The starting design is an antibody variable fragment directed at a SnoaL-like protein from Marinicella, whose sequence here may represent a single domain.

Target: MNNDPLKITELYFNLSNQANLNAIELLFHPEATYSSAHTGLYYGIDDIMAMMKKFFDQFSSIHWQINAMKATDQHITETEFTCLTTDHSGVVVERSGVERLVVVDALIRHVEVR

Starting design: VH: QVQLQESGPGLVKPSETLSLTCTVSGGSIKDRKQSWGWIRQPPGKGLEWIGSIHRGKLPNYNPSLKSRVTISVDTSKNQFSLKMNSMTAADTAVYYCARLEILLISAKIGHPDIYFDYWGQGTLVTVSS VL: QSALTQPPSVSGAPGQRVAISCTGSSANIGDDNDVHWYQQLPRTAPKLLIYGNDERPSGVPDRFSGSQSGTSASLVITGLQPEDEADYFCQSTDDSLGKTVFGTGTKVTVL

Predicted complex (target, then binder):
Amino acid sequence: MNNDPLKITELYFNLSNQANLNAIELLFHPEATYSSAHTGLYYGIDDIMAMMKKFFDQFSSIHWQINAMKATDQHITETEFTCLTTDHSGVVVERSGVERLVVVDALIRHVEVR
Amino acid sequence: QVQLQESGPGLVKPSETLSLTCTVSGGSIKDRKQSWGWIRQPPGKGLEWIGSIHRGKLPNYNPSLKSRVTISVDTSKNQFSLKMNSMTAADTAVYYCARLEILLISAKIGHPDIYFDYWGQGTLVTVSS
Amino acid sequence: QSALTQPPSVSGAPGQRVAISCTGSSANIGDDNDVHWYQQLPRTAPKLLIYGNDERPSGVPDRFSGSQSGTSASLVITGLQPEDEADYFCQSTDDSLGKTVFGTGTKVTVL
């Protein structure tokens, strides 16, 4: 598996834009953790994937635009994004944020979204 | 030192269902970092991938076999299994179970780049009346 | 009808170099999919020999090497030994077929 945290992070966002939850699941360590200021705190891959399914199910379309991405350390990436969502009523929301991934041995161990 | 061993019937009648199990030792099927697969080889011929189960729950099947193949995990027995319906003489082959590693996930189609690092010894399945 | 084609056989004397080609297409090897190689000794299961085009697992001698270029790959055996007499298979992902594919296989005979 590729150990480059930037490549894993790029793939994670690309798969998110495809809503490919099965492929996203392959990127996570089974005991990974997920912290979001918006959706809460999740422990383990099953809880993370359940949260992601509920999140994606809210929208008829969703897109993450990457504005900047950098490695802040040999295991940590930081991504500035703009997320555009359209819900099932046609309401469009645009939100910007910062997402940090901790990647060890080519698996995501932690995600922090603010 | 993971070891894999196939078990199941060596003879299956046409139209019946093949059921094989792979017993894992020296490792744990509960380890959700691991992925497992089935490959077959008709006598004197090449290898054909049947399918895989990734991270203990995500099946991925050869499209030409998908309609009649199921791969599942039994964590209580440290086993994973292959079920293949509607067997014909063309399905006569040595069946191997294997552990696999995911090297790269293709974003275009989501099919992972995989390789098989440990193989069972194989079991011959003959389809005959 | 394999998407990956290999010569049916190659041969060499002990100490010689042999090369085994694996010919694919733009749908597999040519679409940035890595090539993996397996050795199958007579009446045994396949054994991983090369992964990721050119990586050797622990325990595989350095006289085995792999390479990839364009839509093809090659396995090279230098210093050929009698125990190298086996069938060799390449393997990759085919994006058009949406599956893992194995090559047609090559029998190496040591003279």

Residues are numbered sequentially along each chain, without a standard antibody scheme. Every structure and binding effect described here is a computational prediction, and none has been measured.

The antibody meets the target through its three heavy-chain binding loops. In CDR-H1, R32 forms salt bridges with target E25 and D46 and rests against target P30, while K33 lies against target P30 and L107. In CDR-H2, H54 contacts target L26, R55 hydrogen-bonds to the backbone of that leucine, K57 pairs with target E25 and D46, and L58 leans on target E25. In CDR-H3, I102 meets target L26, I105 meets target L26 and L27, and A107 makes a backbone hydrogen bond to target Q18.

## Candidate 1: K33Y

Heavy-chain K33Y puts an aromatic ring in place of the lysine that lies against target P30 and L107. Predicted affinity decreases sharply, and the antibody can no longer be placed reliably on the target. A rigid ring may fit this spot less easily than a flexible chain, although there are no dependable contacts to confirm it. The mutation is dropped.

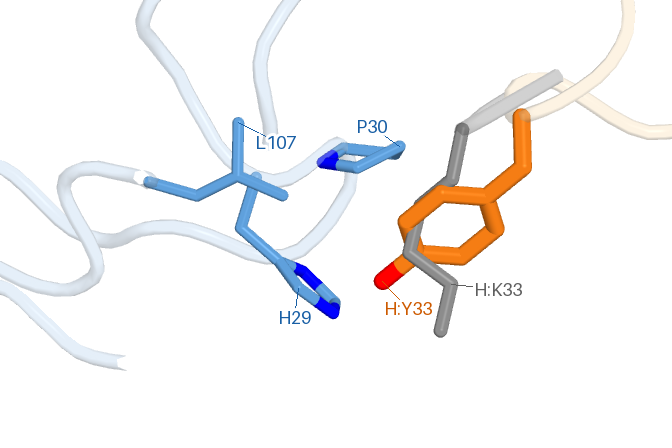
Heavy-chain K33Y near target H29, P30 and L107, with the old side chain gray, the new one orange and target residues blue. Only one of the repeated predictions is pictured each time, with dashes for its possible hydrogen bonds; a bond that most other predictions lack is treated as absent in the text.

## Candidate 2: L58I+I102F+L103T

Heavy-chain L58I+I102F+L103T alters residues that respectively contact target E25, contact target L26, and graze target M1 and N2. The modelled interaction gets weaker, so the starting design stays.

Heavy-chain I58 reaches target N22, E25 and L26, and T103 forms a backbone-to-backbone hydrogen bond with target M1. Heavy-chain K57 and I105 also gain contacts with target E25 and L11, respectively. F102, however, only brushes target L26. That loosened hydrophobic contact could outweigh the gains, but the three effects cannot be separated.

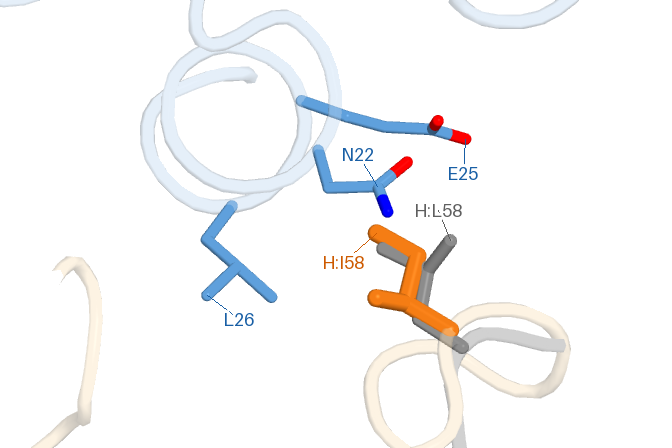
Heavy-chain L58I beside target N22, E25 and L26.

## Candidate 3: H54Y

Heavy-chain H54Y enlarges the ring that rests on target L26. Predicted affinity is essentially unchanged, and the mutation is not kept. Tyrosine holds the same contact, while heavy-chain K57 settles against target E25 and L58 against target N22. Either ring seems able to cover the leucine.

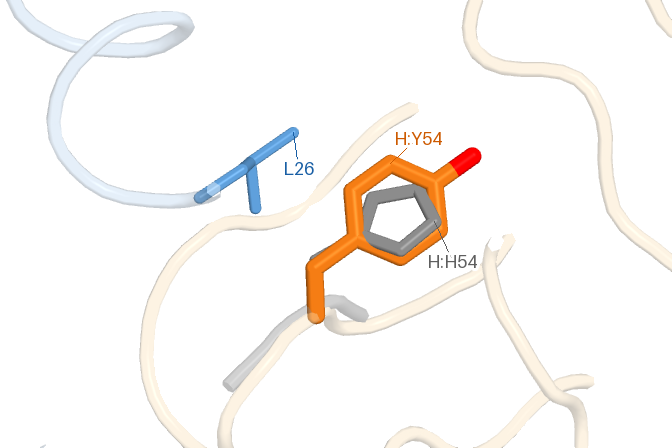
Heavy-chain H54Y beside target L26.

## Candidate 4: K33Y+P59T+K108N

Heavy-chain K33Y+P59T+K108N replaces the lysine on target P30 and L107, along with two residues that have no consistent target contact. Predicted affinity decreases, though less than with K33Y alone, and all three are discarded.

Heavy-chain Y33 now contacts target H29 and P30 and hydrogen-bonds to H29, but loses L107. Heavy-chain N108 makes a backbone hydrogen bond to target Q18, R55 gains one to the backbone of target F28, and T59 stays out of the interface. The accompanying mutations apparently soften the cost of tyrosine, yet the added hydrogen bonds bring no net benefit.

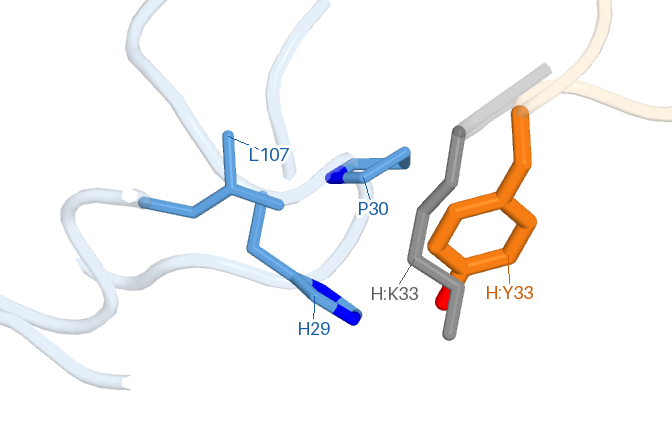
Heavy-chain K33Y with target H29, P30 and L107.

## Candidate 5: I105L

Heavy-chain I105L moves a branch point in the side chain that sits against target L26 and L27. The modelled interaction weakens, and isoleucine is retained. The leucine contacts target N2 and I8 instead of the original pair. Since the two amino acids are isomers of similar hydrophobicity, shape probably matters here: isoleucine branches next to the backbone and may help hold the loop over target L26.

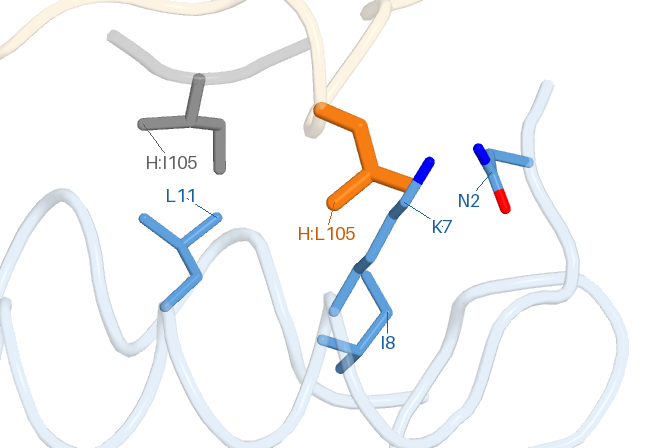
Heavy-chain I105L, with the old binder overlaid on the new pose, near target N2, K7, I8 and L11.

## Candidate 6: R32A

Heavy-chain R32A trims away the side chain that bridges to target E25 and D46 and lies against P30. The result is a large decrease in predicted affinity, with no reliable binding position. Alanine has neither the charge nor the reach to engage those acidic residues, which suggests that the arginine is an anchor. It remains in place.

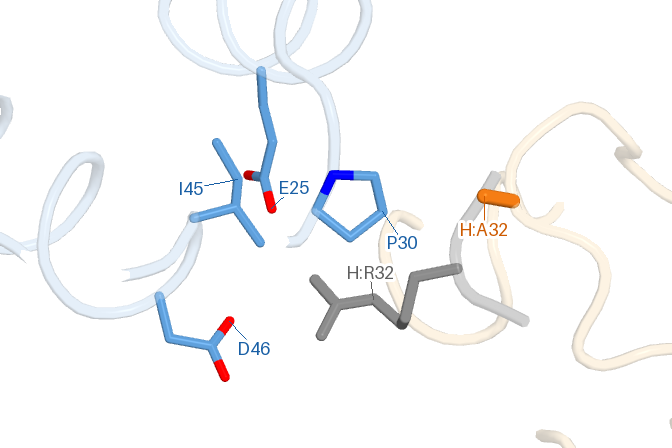
Heavy-chain R32A near target E25, P30, I45 and D46.

## Candidate 7: I109N

Heavy-chain I109N makes a hydrophobic CDR-H3 residue polar, at a position with no lasting target contact. Predicted affinity increases, and this becomes the best design so far.

Heavy-chain N109 makes a backbone hydrogen bond to target N20, and K57 gains close contact with target E25. Asparagine tolerates backbone conformations that isoleucine disfavors, so it may let the loop settle against this polar edge of the site.

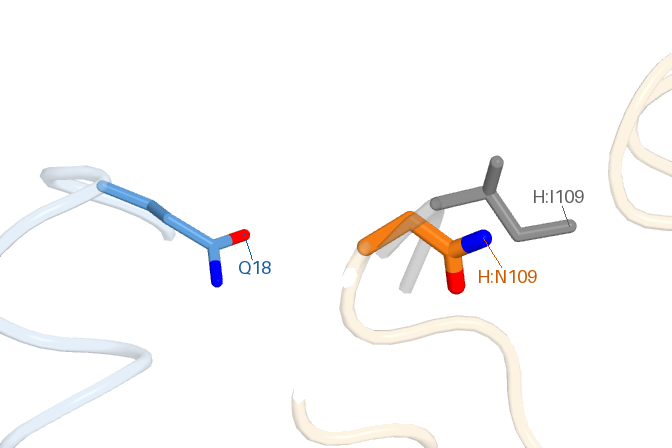
Heavy-chain I109N near target Q18.

## Candidate 8: R32K

Heavy-chain R32K exchanges one positive side chain for another. In the best design so far, the arginine touches target P30 and forms a salt bridge with target D46. The modelled interaction gets weaker, and arginine stays.

Lysine preserves both contacts, and heavy-chain R55 adds contact with target L26 and a hydrogen bond to the backbone of target F28, so the contacts do not explain the loss. Arginine's broad guanidinium group may suit the acidic patch better than a compact amine.

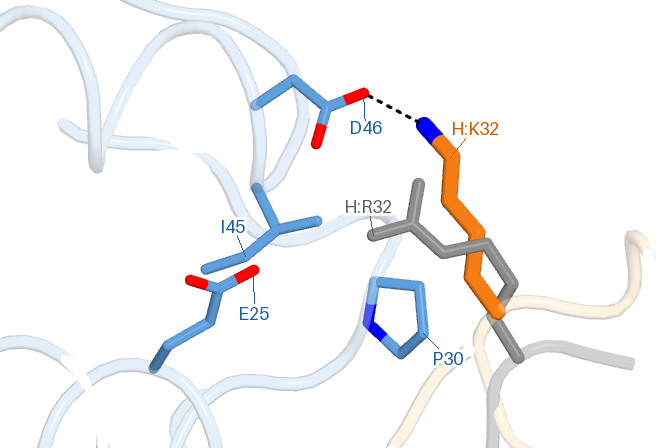
Heavy-chain R32K near target E25, P30, I45 and D46.

## Candidate 9: K33L+K57H+D117E

Heavy-chain K33L+K57H+D117E replaces the lysine on target P30 and L107, the lysine paired with target E25 and D46, and an aspartate outside the interface. The modelled interaction gets stronger, and all three mutations join I109N.

Heavy-chain L33 keeps only the contact with target P30, H57 trades the salt bridges for a hydrogen bond to target E25, and E117 remains out of contact. Leucine plausibly suits the nonpolar proline ring without tyrosine's bulk. No single mutation can take the credit, but neither lysine appears indispensable.

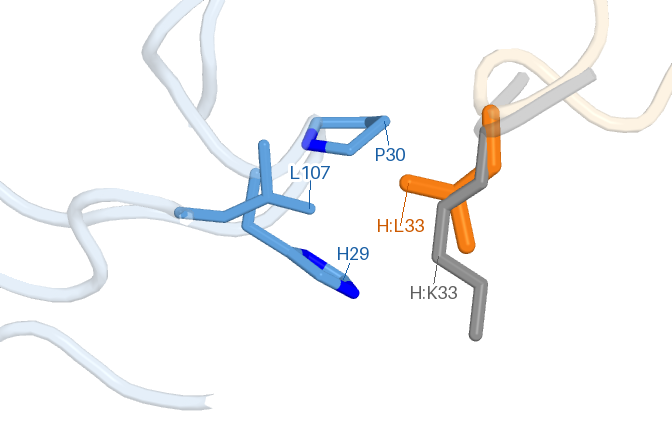
Heavy-chain K33L beside target H29, P30 and L107.

## Candidate 10: R55T+I102F+L104I

In heavy-chain R55T+I102F+L104I, the original arginine contacts target L26 and hydrogen-bonds to its backbone, the isoleucine also contacts L26, and the leucine just grazes target N2. Predicted affinity decreases steeply, leaving no dependable model of the complex, and the set is rejected.

Threonine is probably too short to replace the arginine's hydrogen bond, and I102F also appears in the weakened candidate 2. Disturbing both contacts with target L26 is a plausible cause, though L104I may contribute.

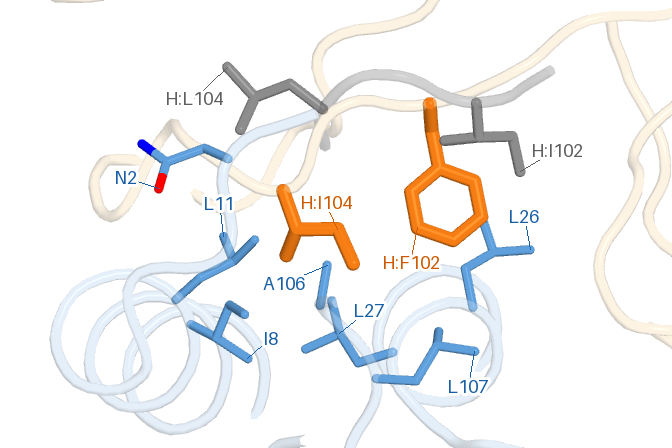
Heavy-chain I102F and L104I with target N2, I8, L11, L26, L27, A106 and L107.

## Candidate 11: G110A

Heavy-chain G110A adds a methyl group to a residue that skims target L15, Q18, N20 and A23. The modelled interaction becomes weaker, so glycine is kept. Alanine makes no consistent target contact, and neighboring N109 loses its backbone hydrogen bond to target N20. The loop likely needs glycine's flexibility or small size to approach this surface.

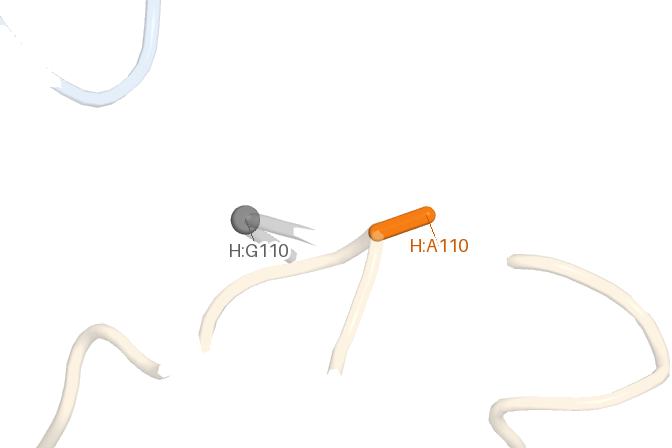
Heavy-chain G110A, with the old binder overlaid on the new pose and no target residue close enough to draw.

## Candidate 12: L103Y

Heavy-chain L103Y introduces a ring where leucine lightly touches target M1 and N2. Predicted affinity holds about level, and the best design so far is unchanged. Tyrosine makes the same glancing contacts, suggesting that its extra surface goes unused.

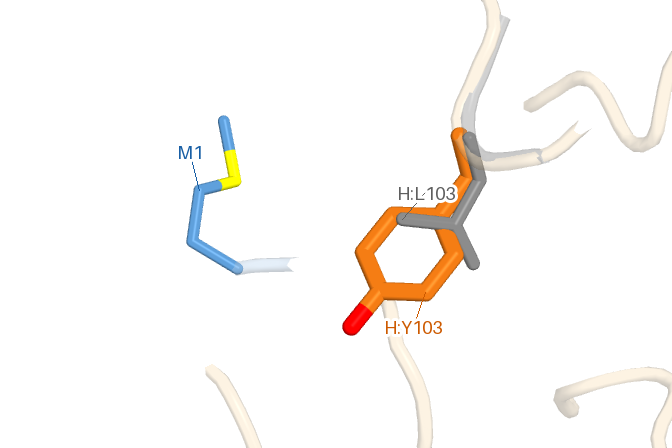
Heavy-chain L103Y near target M1.

## Candidate 13: L104S

Heavy-chain L104S puts a small polar residue in place of a leucine that only brushes target N2. Predicted affinity increases, and the mutation is carried forward. Serine has no stable target contact, so no new interaction accounts for the gain. It may suit a solvent-exposed position better or ease the shape of the loop.

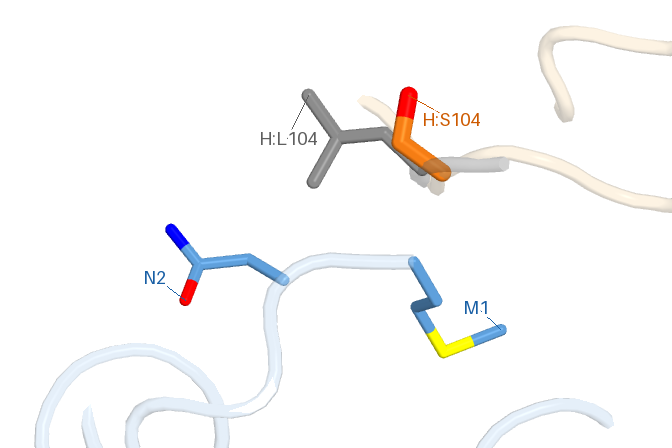
Heavy-chain L104S near target M1 and N2.

## Candidate 14: H54F+L58I+L103Y

Heavy-chain H54F+L58I+L103Y changes the histidine on target L26, the leucine now against target N22, E25 and L26, and the leucine grazing target M1 and N2. The modelled interaction strengthens, and all three are adopted.

Heavy-chain F54 stays on target L26, I58 keeps N22 and E25, and Y103 forms a backbone-to-backbone hydrogen bond with target M1. Heavy-chain I105 also reaches M1, and R55 hydrogen-bonds to the backbone of target F28. A fully nonpolar ring may cover L26 better than histidine or tyrosine. Still, H54F is never tested alone, L103Y is neutral by itself in an earlier design, and L58I appears in a weaker combination, so the gain belongs to the set.

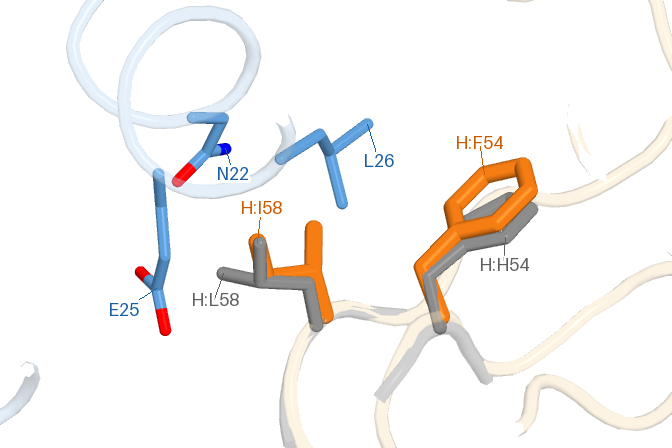
Heavy-chain L58I and H54F beside target N22, E25 and L26.

## What the predictions favor

Candidate 14 is the best design overall, with a confidently modelled interface and far higher predicted affinity than the start. It carries heavy-chain K33L+H54F+K57H+L58I+L103Y+L104S+I109N+D117E.

Final design: VH: QVQLQESGPGLVKPSETLSLTCTVSGGSIKDRLQSWGWIRQPPGKGLEWIGSIFRGHIPNYNPSLKSRVTISVDTSKNQFSLKMNSMTAADTAVYYCARLEIYSISAKNGHPDIYFEYWGQGTLVTVSS VL: QSALTQPPSVSGAPGQRVAISCTGSSANIGDDNDVHWYQQLPRTAPKLLIYGNDERPSGVPDRFSGSQSGTSASLVITGLQPEDEADYFCQSTDDSLGKTVFGTGTKVTVL

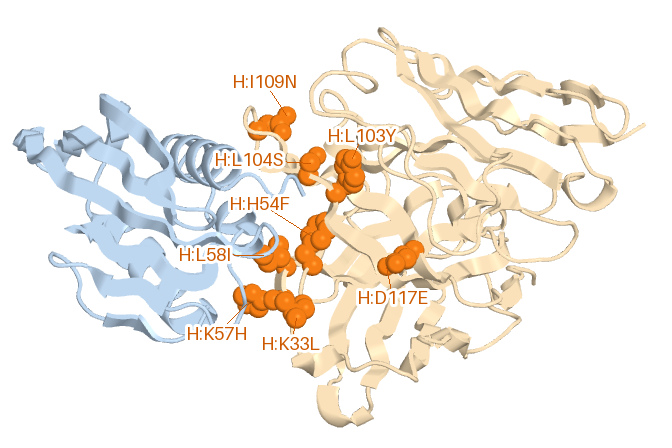
The whole final complex, with the target pale blue, the binder pale orange and side chains that differ from the start as orange spheres.

The predictions favor a hydrophobic cover over target L26, supplied by a ring at heavy-chain 54 and isoleucines at 102 and 105. For the acidic target residues E25 and D46, they favor arginine at heavy-chain 32, with a hydrogen-bonding partner such as H57 and an aliphatic residue such as I58 alongside E25. Heavy-chain R55 reaches the target backbone at L26 and F28, and leucine at 33 is compatible with target P30.

In CDR-H3, the models favor backbone hydrogen bonds to target Q18 and N20, with asparagine at heavy-chain 109, glycine at 110 and a small polar residue at 104. They disfavor alanine or lysine at heavy-chain 32, tyrosine at 33, leucine at 105 and alanine at 110. I102F and R55T also warrant caution, although both are tested only in combinations.